# Side-chain swaps in an antibody Fv modelled against acylphosphatase

A threonine on a helix of bacterial acylphosphatase is the landmark of this site, approached by both chains of the starting antibody Fv. All structures and binding changes described here are computed predictions, not laboratory measurements.

Target: MNEHNIHRLHVHVEGMVQGVGFRYFVLRSAQKLGLTGWVRNRYDGRVEVMAEGTLTSLNRLLQELRRGPQSSEVWNVDYQFEDARGDFERFSVLSTG

Starting Fv: VH: QVQLQESGPGLVKPSETLSLTCTVSGFSLKYFDAHWVRQAPGKGLEWLGVIDSNGTTLYNTPFTSRLTISVDTSKNQFSLKLSSVTAADTAVYYCARDIFSPDEHWGQGTLVTVSS VL: EIVLTQSPDFQSVTPKEKVTITCRASQSVSSFLHWYQQKPDQSPKLLIKHASKLVSGIPSRFSGSGSGTDFTLTINSLEAEDAATYYCQQWSGGTLTFGQGTKLEIK

Structure prediction before any mutation:
Amino acid sequence: MNEHNIHRLHVHVEGMVQGVGFRYFVLRSAQKLGLTGWVRNRYDGRVEVMAEGTLTSLNRLLQELRRGPQSSEVWNVDYQFEDARGDFERFSVLSTG
Amino acid sequence: QVQLQESGPGLVKPSETLSLTCTVSGFSLKYFDAHWVRQAPGKGLEWLGVIDSNGTTLYNTPFTSRLTISVDTSKNQFSLKLSSVTAADTAVYYCARDIFSPDEHWGQGTLVTVSS
Amino acid sequence: EIVLTQSPDFQSVTPKEKVTITCRASQSVSSFLHWYQQKPDQSPKLLIKHASKLVSGIPSRFSGSGSGTDFTLTINSLEAEDAATYYCQQWSGGTLTFGQGTKLEIK
Repeated sequence: MNEHNIHRLHVHVEGMVQGVGFRYFVLRSAQKLGLTGWVRNRYDGRVEVMAEGTLTSLNRLLQELRRGPQSSEVWNVDYQFEDARGDFERFSVLSTG
Repeated sequence: QVQLQESGPGLVKPSETLSLTCTVSGFSLKYFDAHWVRQAPGKGLEWLGVIDSNGTTLYNTPFTSRLTISVDTSKNQFSLKLSSVTAADTAVYYCARDIFSPDEHWGQGTLVTVSS
Repeated sequence: EIVLTQSPDFQSVTPKEKVTITCRASQSVSSFLHWYQQKPDQSPKLLIKHASKLVSGIPSRFSGSGSGTDFTLTINSLEAEDAATYYCQQWSGGTLTFGQGTKLEIK
């Protein structure tokens, strides 16, 4: 895959975000946006996302994460942009860590 | 050599739709984000929106109801439509690629005046 | 939306002086804050990315610092050609925003 102009976004979402369909919401959003990476629950109650793609699609994902699915309540979104490594072939849900 | 060139009418009547095309050469829109930015006379830069090669758009909040950005990768063109214009939409309009990168390139800009 | 507020709006400066321009973000942008120069009748030009990384080809008299919400652009020995308007810019919260601009004129 040509990785020209792709970036990496690493996010931790705080709030009422577990047990509310958040991971599925993220998976669906990432698939629509053509992003690769993963999402998982954290043992501390946060949701963690790692995504790669265009900066436009990553920023759209950030907007979706700040909103969340209808049954969630997002209090804070901590994020960092990085250079992409091209490590992911698809977007997956990972086990809790 | 990378070039972006804005084109379209320089005068638009109030309440009508402002329509601009950016024609690019020296690169393919399949690989770059395409932005529109404007600057009212004597004022600062205002980002309007962006479209990527997947067709994903982001629009600046004040423009979400009036703005459409589209891309035709086969023609190496992308476009702007801003509906229901007023005098407040008078500005120099720039197209640009990759605003977030050292490889960014901007068009020269085209002045659009909204006047009766 | 993340609002970027620059200071000052305008400054008249003497060549060889040190110039400092600040940018305050309404919420943290980490280090993802960039600086642009726009000379009269020209398109904007990227000077510094990621708060402090000088873009290739930009004179070393330009530097940037800061993280979180408070950022500074410094011109260490102003040259006549540096007369321009300077903008900070971020794109890390969904919408891309510019500061309102700082116009520098040479005395």

Binder residues carry H: (heavy) or L: (light) and are numbered sequentially along each chain, while target residues, such as that threonine, T56, have no prefix. Each round modifies the parent sequence, meaning the best design so far.

## Round 1: L:S30R

L:S30R likely disfavors complex formation, and strongly. The CDR-L1 serine has no stable target contact, and the arginine variant cannot be placed reliably, so contacts do not explain the loss. The swap is dropped.

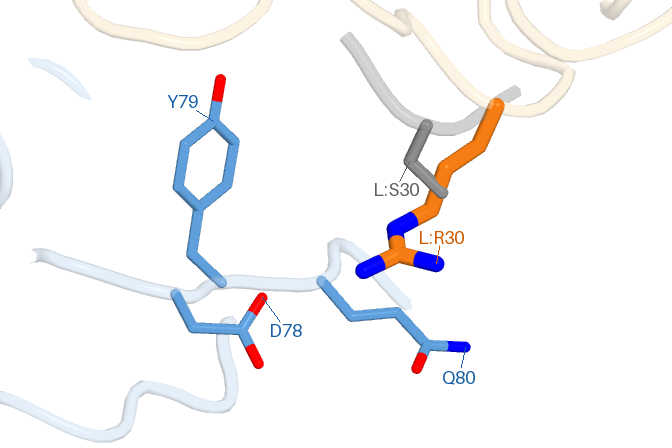
L:S30R near target D78, Y79 and Q80, with the old side chain gray, the new one orange and target residues blue. In every panel, a dashed line is a polar contact in that particular model; the text follows the consensus of the predictions, so the two can differ.

## Round 2: H:V50I

In brief, the prediction for H:V50I is far worse. The CDR-H2 valine rests against T56, whereas isoleucine yields no dependable complex. There may be little room for an extra carbon, and valine stays.

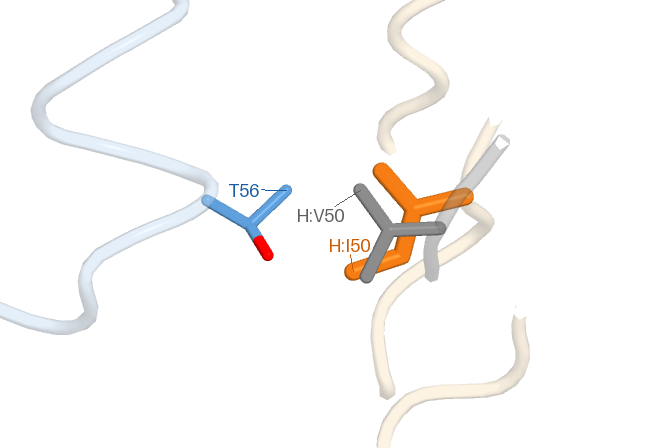
H:V50I beside target T56.

## Round 3: H:D33E, H:D52Q and H:T57V

In the variant with H:D33E, H:D52Q and H:T57V, predicted recognition of the target is much poorer than in the parent sequence. Originally, H:D33 in CDR-H1 hydrogen-bonds to T56, while in CDR-H2, H:D52 bonds to T54 and S57 and the H:T57 backbone to R60. The variant's placement is uncertain. Lengthening the aspartates may disturb their bonding geometry, but no swap is isolated, and none is kept.

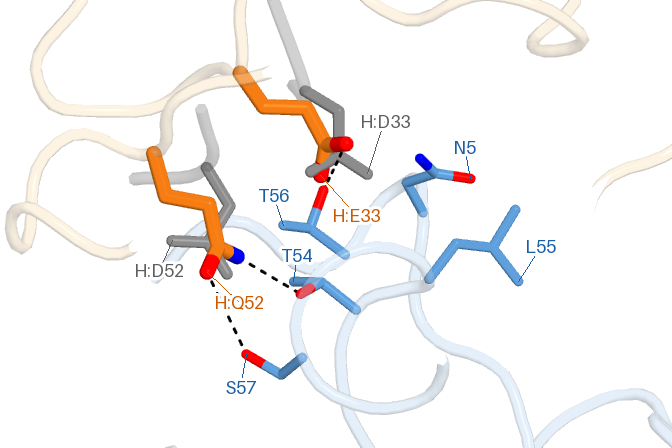
H:D52Q and H:D33E with target N5, T54, T56 and S57.

## Round 4: H:E104D, L:W91F and L:G93L

With H:E104D, L:W91F and L:G93L, predicted affinity stays about where it was. In CDR-L3, L:F91 keeps the tryptophan's contacts with L55 and N59 but loses T56. L:L93 trades a backbone hydrogen bond to R66 for one to N59 and lies against R66 and Y79. Neither acid at H:104 in CDR-H3 engages the target. Gains and losses may cancel, and the parent sequence stands.

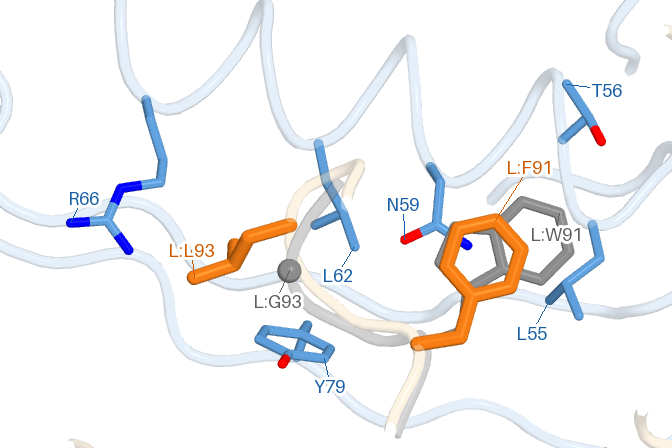
L:G93L and L:W91F with target L55, T56, N59, R66 and Y79.

## Round 5: L:W91M

The L:W91M variant's modelled binding falls far short of the parent sequence's. Tryptophan covers L55, T56 and N59, while methionine gives no trustworthy arrangement. Since phenylalanine is tolerated in round 4, albeit alongside other swaps, this helix surface probably prefers a flat aromatic ring to a flexible chain. Tryptophan is retained.

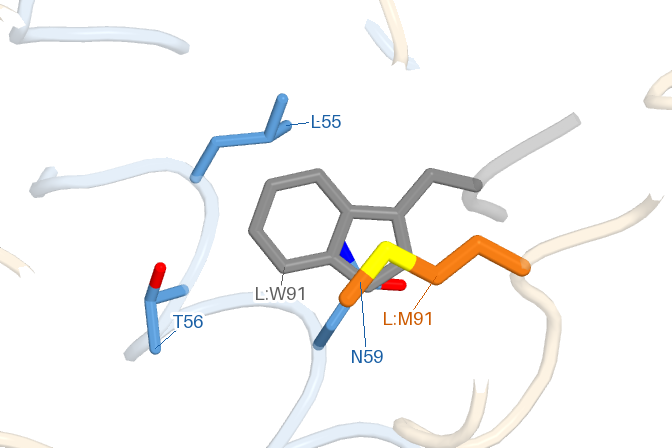
L:W91M with target L55, T56 and N59.

## Round 6: H:D52R

H:D52R is expected to disfavor complex formation heavily. Aspartate's short carboxylate suits the hydroxyls of T54 and S57. Arginine, long and positive, probably cannot reproduce those hydrogen bonds, and the variant finds no convincing binding mode. It is discarded.

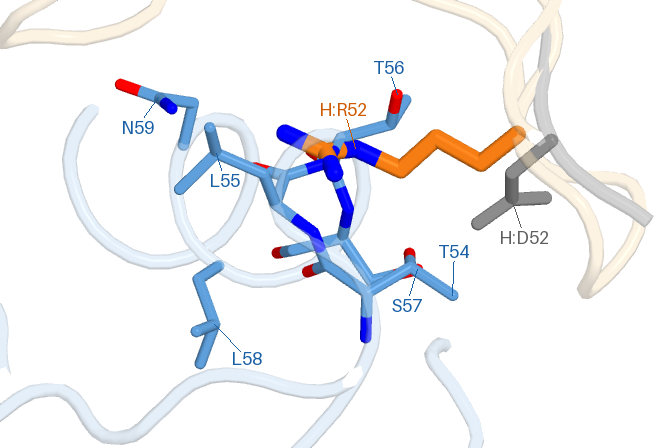
The H:D52R variant laid onto the earlier design's pose, near target T54, T56 and S57.

## Round 7: H:L58I, H:F100M and H:P102G

In a word, the computed outcome of H:L58I, H:F100M and H:P102G is better. H:I58 in CDR-H2 still meets T56, N59 and R60. In CDR-H3, H:M100 still meets L55, and H:102 remains without a lasting contact.

Elsewhere, H:Y31 gains packing with H4, H:T56 with R60, and H:D98 hydrogen-bonds to N5, while L:F32 loses Q80 and L:W91 loses T56 and N59. The interface may be settling differently, though no single swap can take the credit. All three enter the parent sequence.

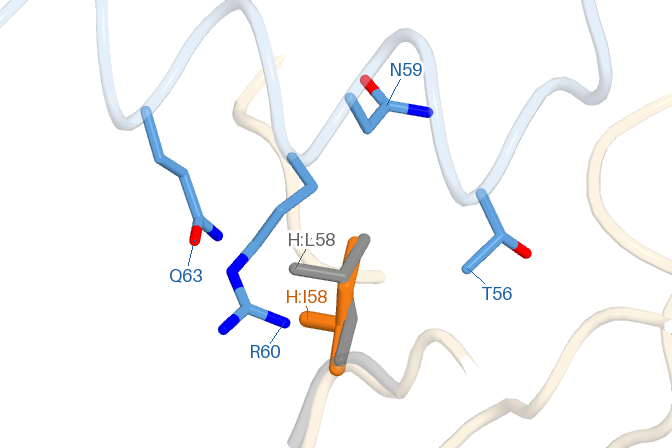
H:L58I with target T56, N59, R60 and Q63.

## Round 8: H:Y31R, H:D33Y and H:I58F

With H:Y31R, H:D33Y and H:I58F, modelled recognition is far poorer than in the parent sequence. H:R31 in CDR-H1 stays against H4 and adds a backbone hydrogen bond to it. H:Y33 gives up the aspartate's bonding to T56 for the backbones of N5 and L55, and H:F58 keeps N59 but leaves T56 and R60 for Q63. The binder shifts, losing the bond from H:D98 to N5. The larger rings may push it off T56, and all three swaps are dropped.

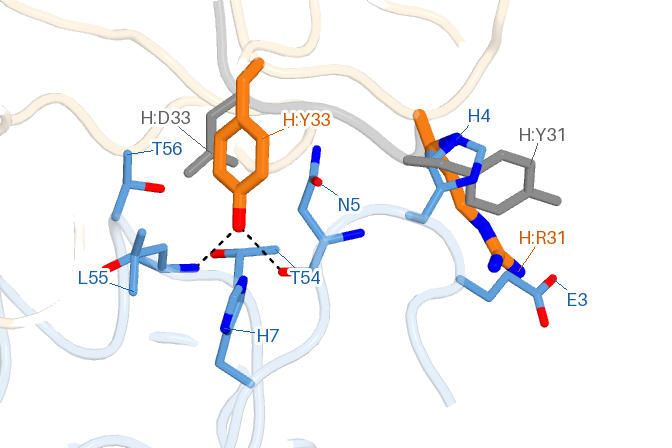
H:D33Y and H:Y31R with target H4, N5, T54, L55 and T56.

## Round 9: H:Y31F, H:I58T and H:D103I

With H:Y31F, H:I58T and H:D103I, predicted affinity falls sharply. Beforehand, H:Y31 touches H4, H:I58 lies along T56, N59 and R60, and H:D103 in CDR-H3 has no persistent target partner. The swaps remove a hydroxyl, some nonpolar surface and a charge, respectively, but without a reliable complex the cause is unresolved. The parent sequence is unchanged.

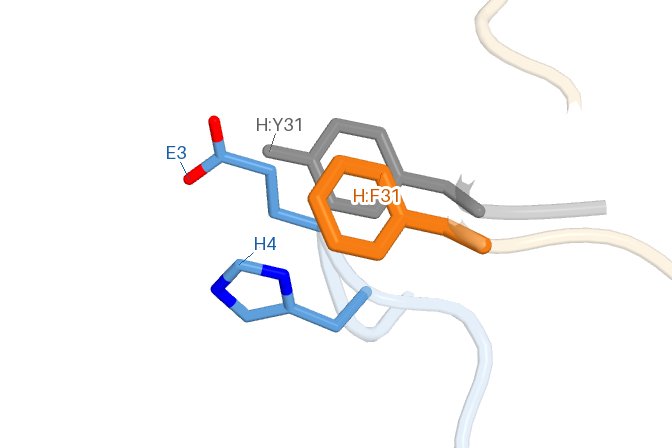
H:Y31F near target E3 and H4, with the variant laid onto the earlier design's pose.

## Round 10: H:S101P

The H:S101P variant's computed binding roughly parallels that of the parent sequence. The CDR-H3 serine only grazes H7 and L55, whereas proline's nonpolar ring settles against L55. L:F32 regains Q80, and L:W91 regains T56 and N59 but loses F81. The redistributed packing brings no clear benefit, so serine stays.

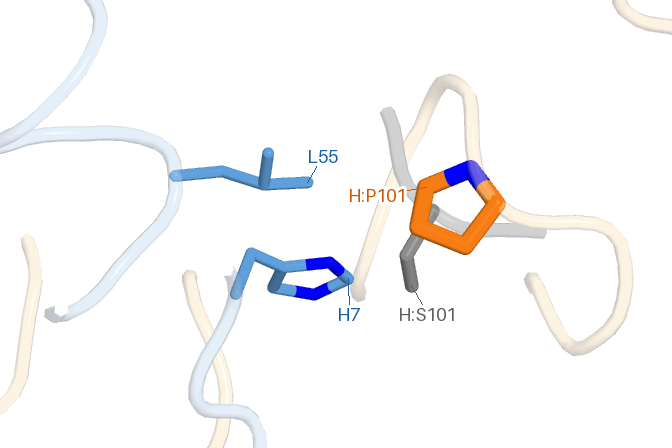
H:S101P with target H7 and L55.

## Round 11: H:T56I

H:T56I is predicted to favor complex formation. This CDR-H2 position touches target L33, T56 and R60 both before and after. Isoleucine keeps threonine's branched shape while replacing its hydroxyl with hydrocarbon, which plausibly suits L33 and the aliphatic stem of R60. The swap is carried forward.

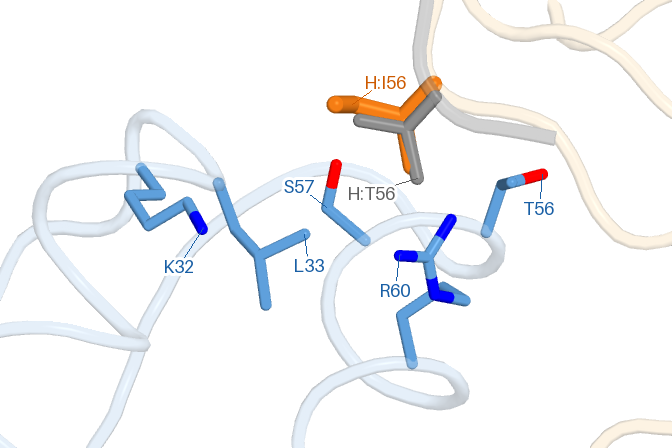
H:T56I with target K32, L33, T56, S57 and R60.

## Round 12: H:D52F

Put briefly, H:D52F is much worse in the prediction. Phenylalanine cannot hydrogen-bond to T54 and S57, and instead lies against T56, N59 and R60 in a different binding orientation. Together with the arginine result, this suggests a need for a small hydrogen-bond acceptor. Aspartate remains.

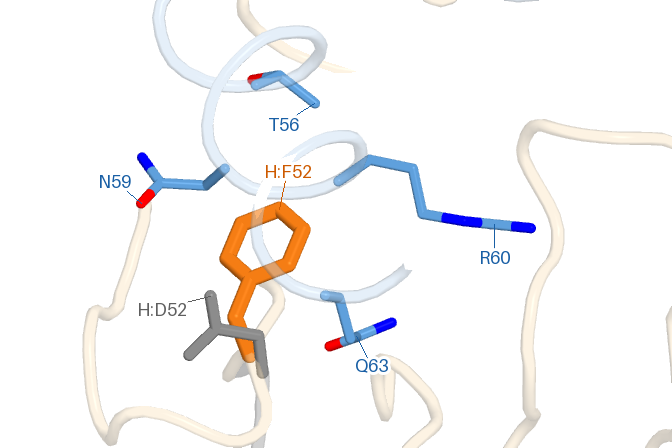
H:D52F near target T56, N59, R60 and Q63, with the old binder laid onto the new pose.

## Round 13: H:I56M

In the H:I56M variant, expected recognition is far weaker than in the parent sequence. Isoleucine sits against L33, T56 and R60, but methionine leaves the docking uncertain. Hydrophobicity alone seems insufficient, and the compact beta-branched shape shared by threonine and isoleucine may matter. Isoleucine is kept.

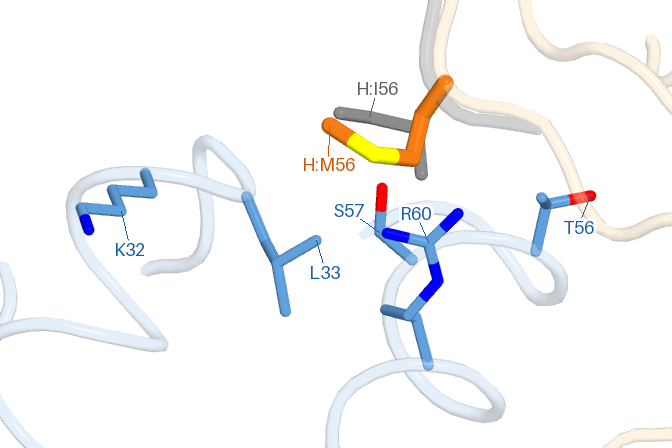
H:I56M with target K32, L33, T56, S57 and R60.

## Round 14: L:S30R

With L:S30R, predicted affinity rises. Where serine has no steady partner, arginine lies against Y79 and hydrogen-bonds to its backbone. H:D33 also gains a bond to N5, while L:S92 loses its bond to Y79. The same swap fares far worse in round 1, so the intervening heavy-chain changes may position the Fv to let arginine reach this strand. It joins the parent sequence.

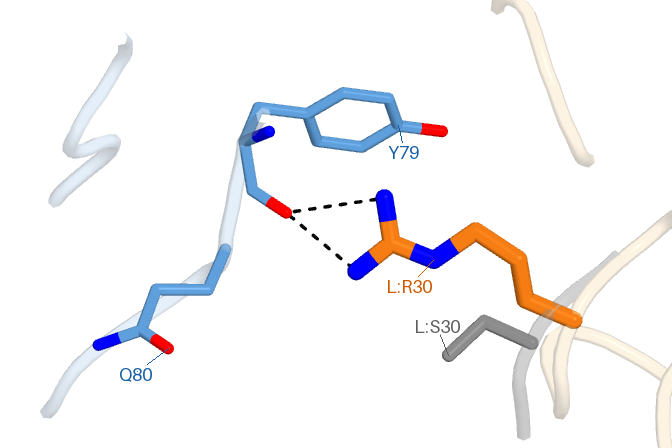
L:S30R with target Y79 and Q80.

## Round 15: L:S92I

The L:S92I variant's modelled binding is about level with the parent sequence's. The CDR-L3 serine now only brushes Y79, whereas isoleucine meets the rings of Y79 and F81, and the L:G94 backbone gains a hydrogen bond to Q63. The contacts do not explain the lack of improvement, and the swap is not adopted.

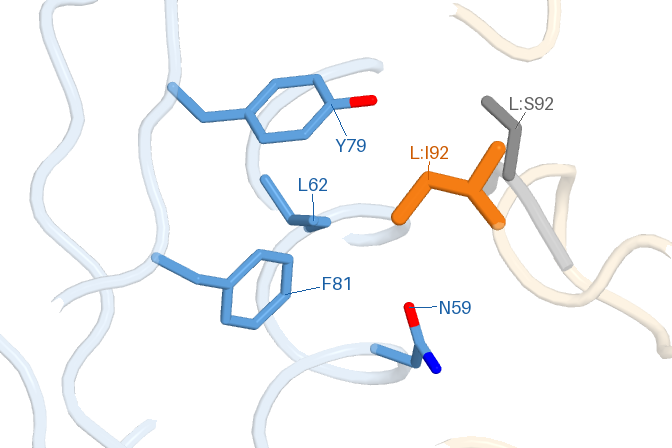
L:S92I with target N59, L62, Y79 and F81.

## The final design and what the predictions favor

The best design comes from round 14 and carries H:T56I, H:L58I, H:F100M, H:P102G and L:S30R. Its predicted binding is far better than the starting Fv's, and its interface is modelled with confidence.

Final Fv: VH: QVQLQESGPGLVKPSETLSLTCTVSGFSLKYFDAHWVRQAPGKGLEWLGVIDSNGITIYNTPFTSRLTISVDTSKNQFSLKLSSVTAADTAVYYCARDIMSGDEHWGQGTLVTVSS VL: EIVLTQSPDFQSVTPKEKVTITCRASQSVRSFLHWYQQKPDQSPKLLIKHASKLVSGIPSRFSGSGSGTDFTLTINSLEAEDAATYYCQQWSGGTLTFGQGTKLEIK

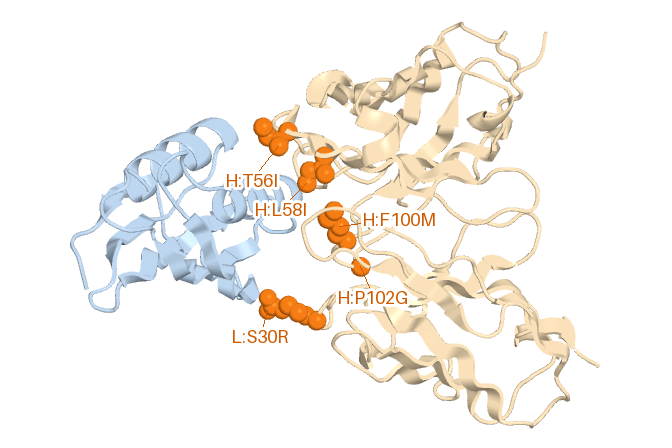
The whole final complex, with the target pale blue, the binder pale orange and side chains that differ from the start as orange spheres.

The predictions favor short polar side chains around target T56, with H:D33 bonding to N5 and T56, and H:D52 to T54 and S57. The evidence is firmer for H:D52, since H:D33 is only changed in combination. Beside them, compact branched residues suit the helices: valine at H:50, isoleucine at H:56 and, less certainly, isoleucine at H:58.

On the light chain, the favored arrangement places aromatic L:W91 and L:F32 over the patch formed by L55, Y79 and F81. Arginine at L:30 reaches the Y79 backbone, but helps only with the revised heavy chain.

The predictions disfavor bulky replacements for H:D52, enlargement of H:V50, and flexible methionine at H:56 or L:91. Extra nonpolar contact at H:101 or L:92 is tolerated but brings no clear gain in predicted binding.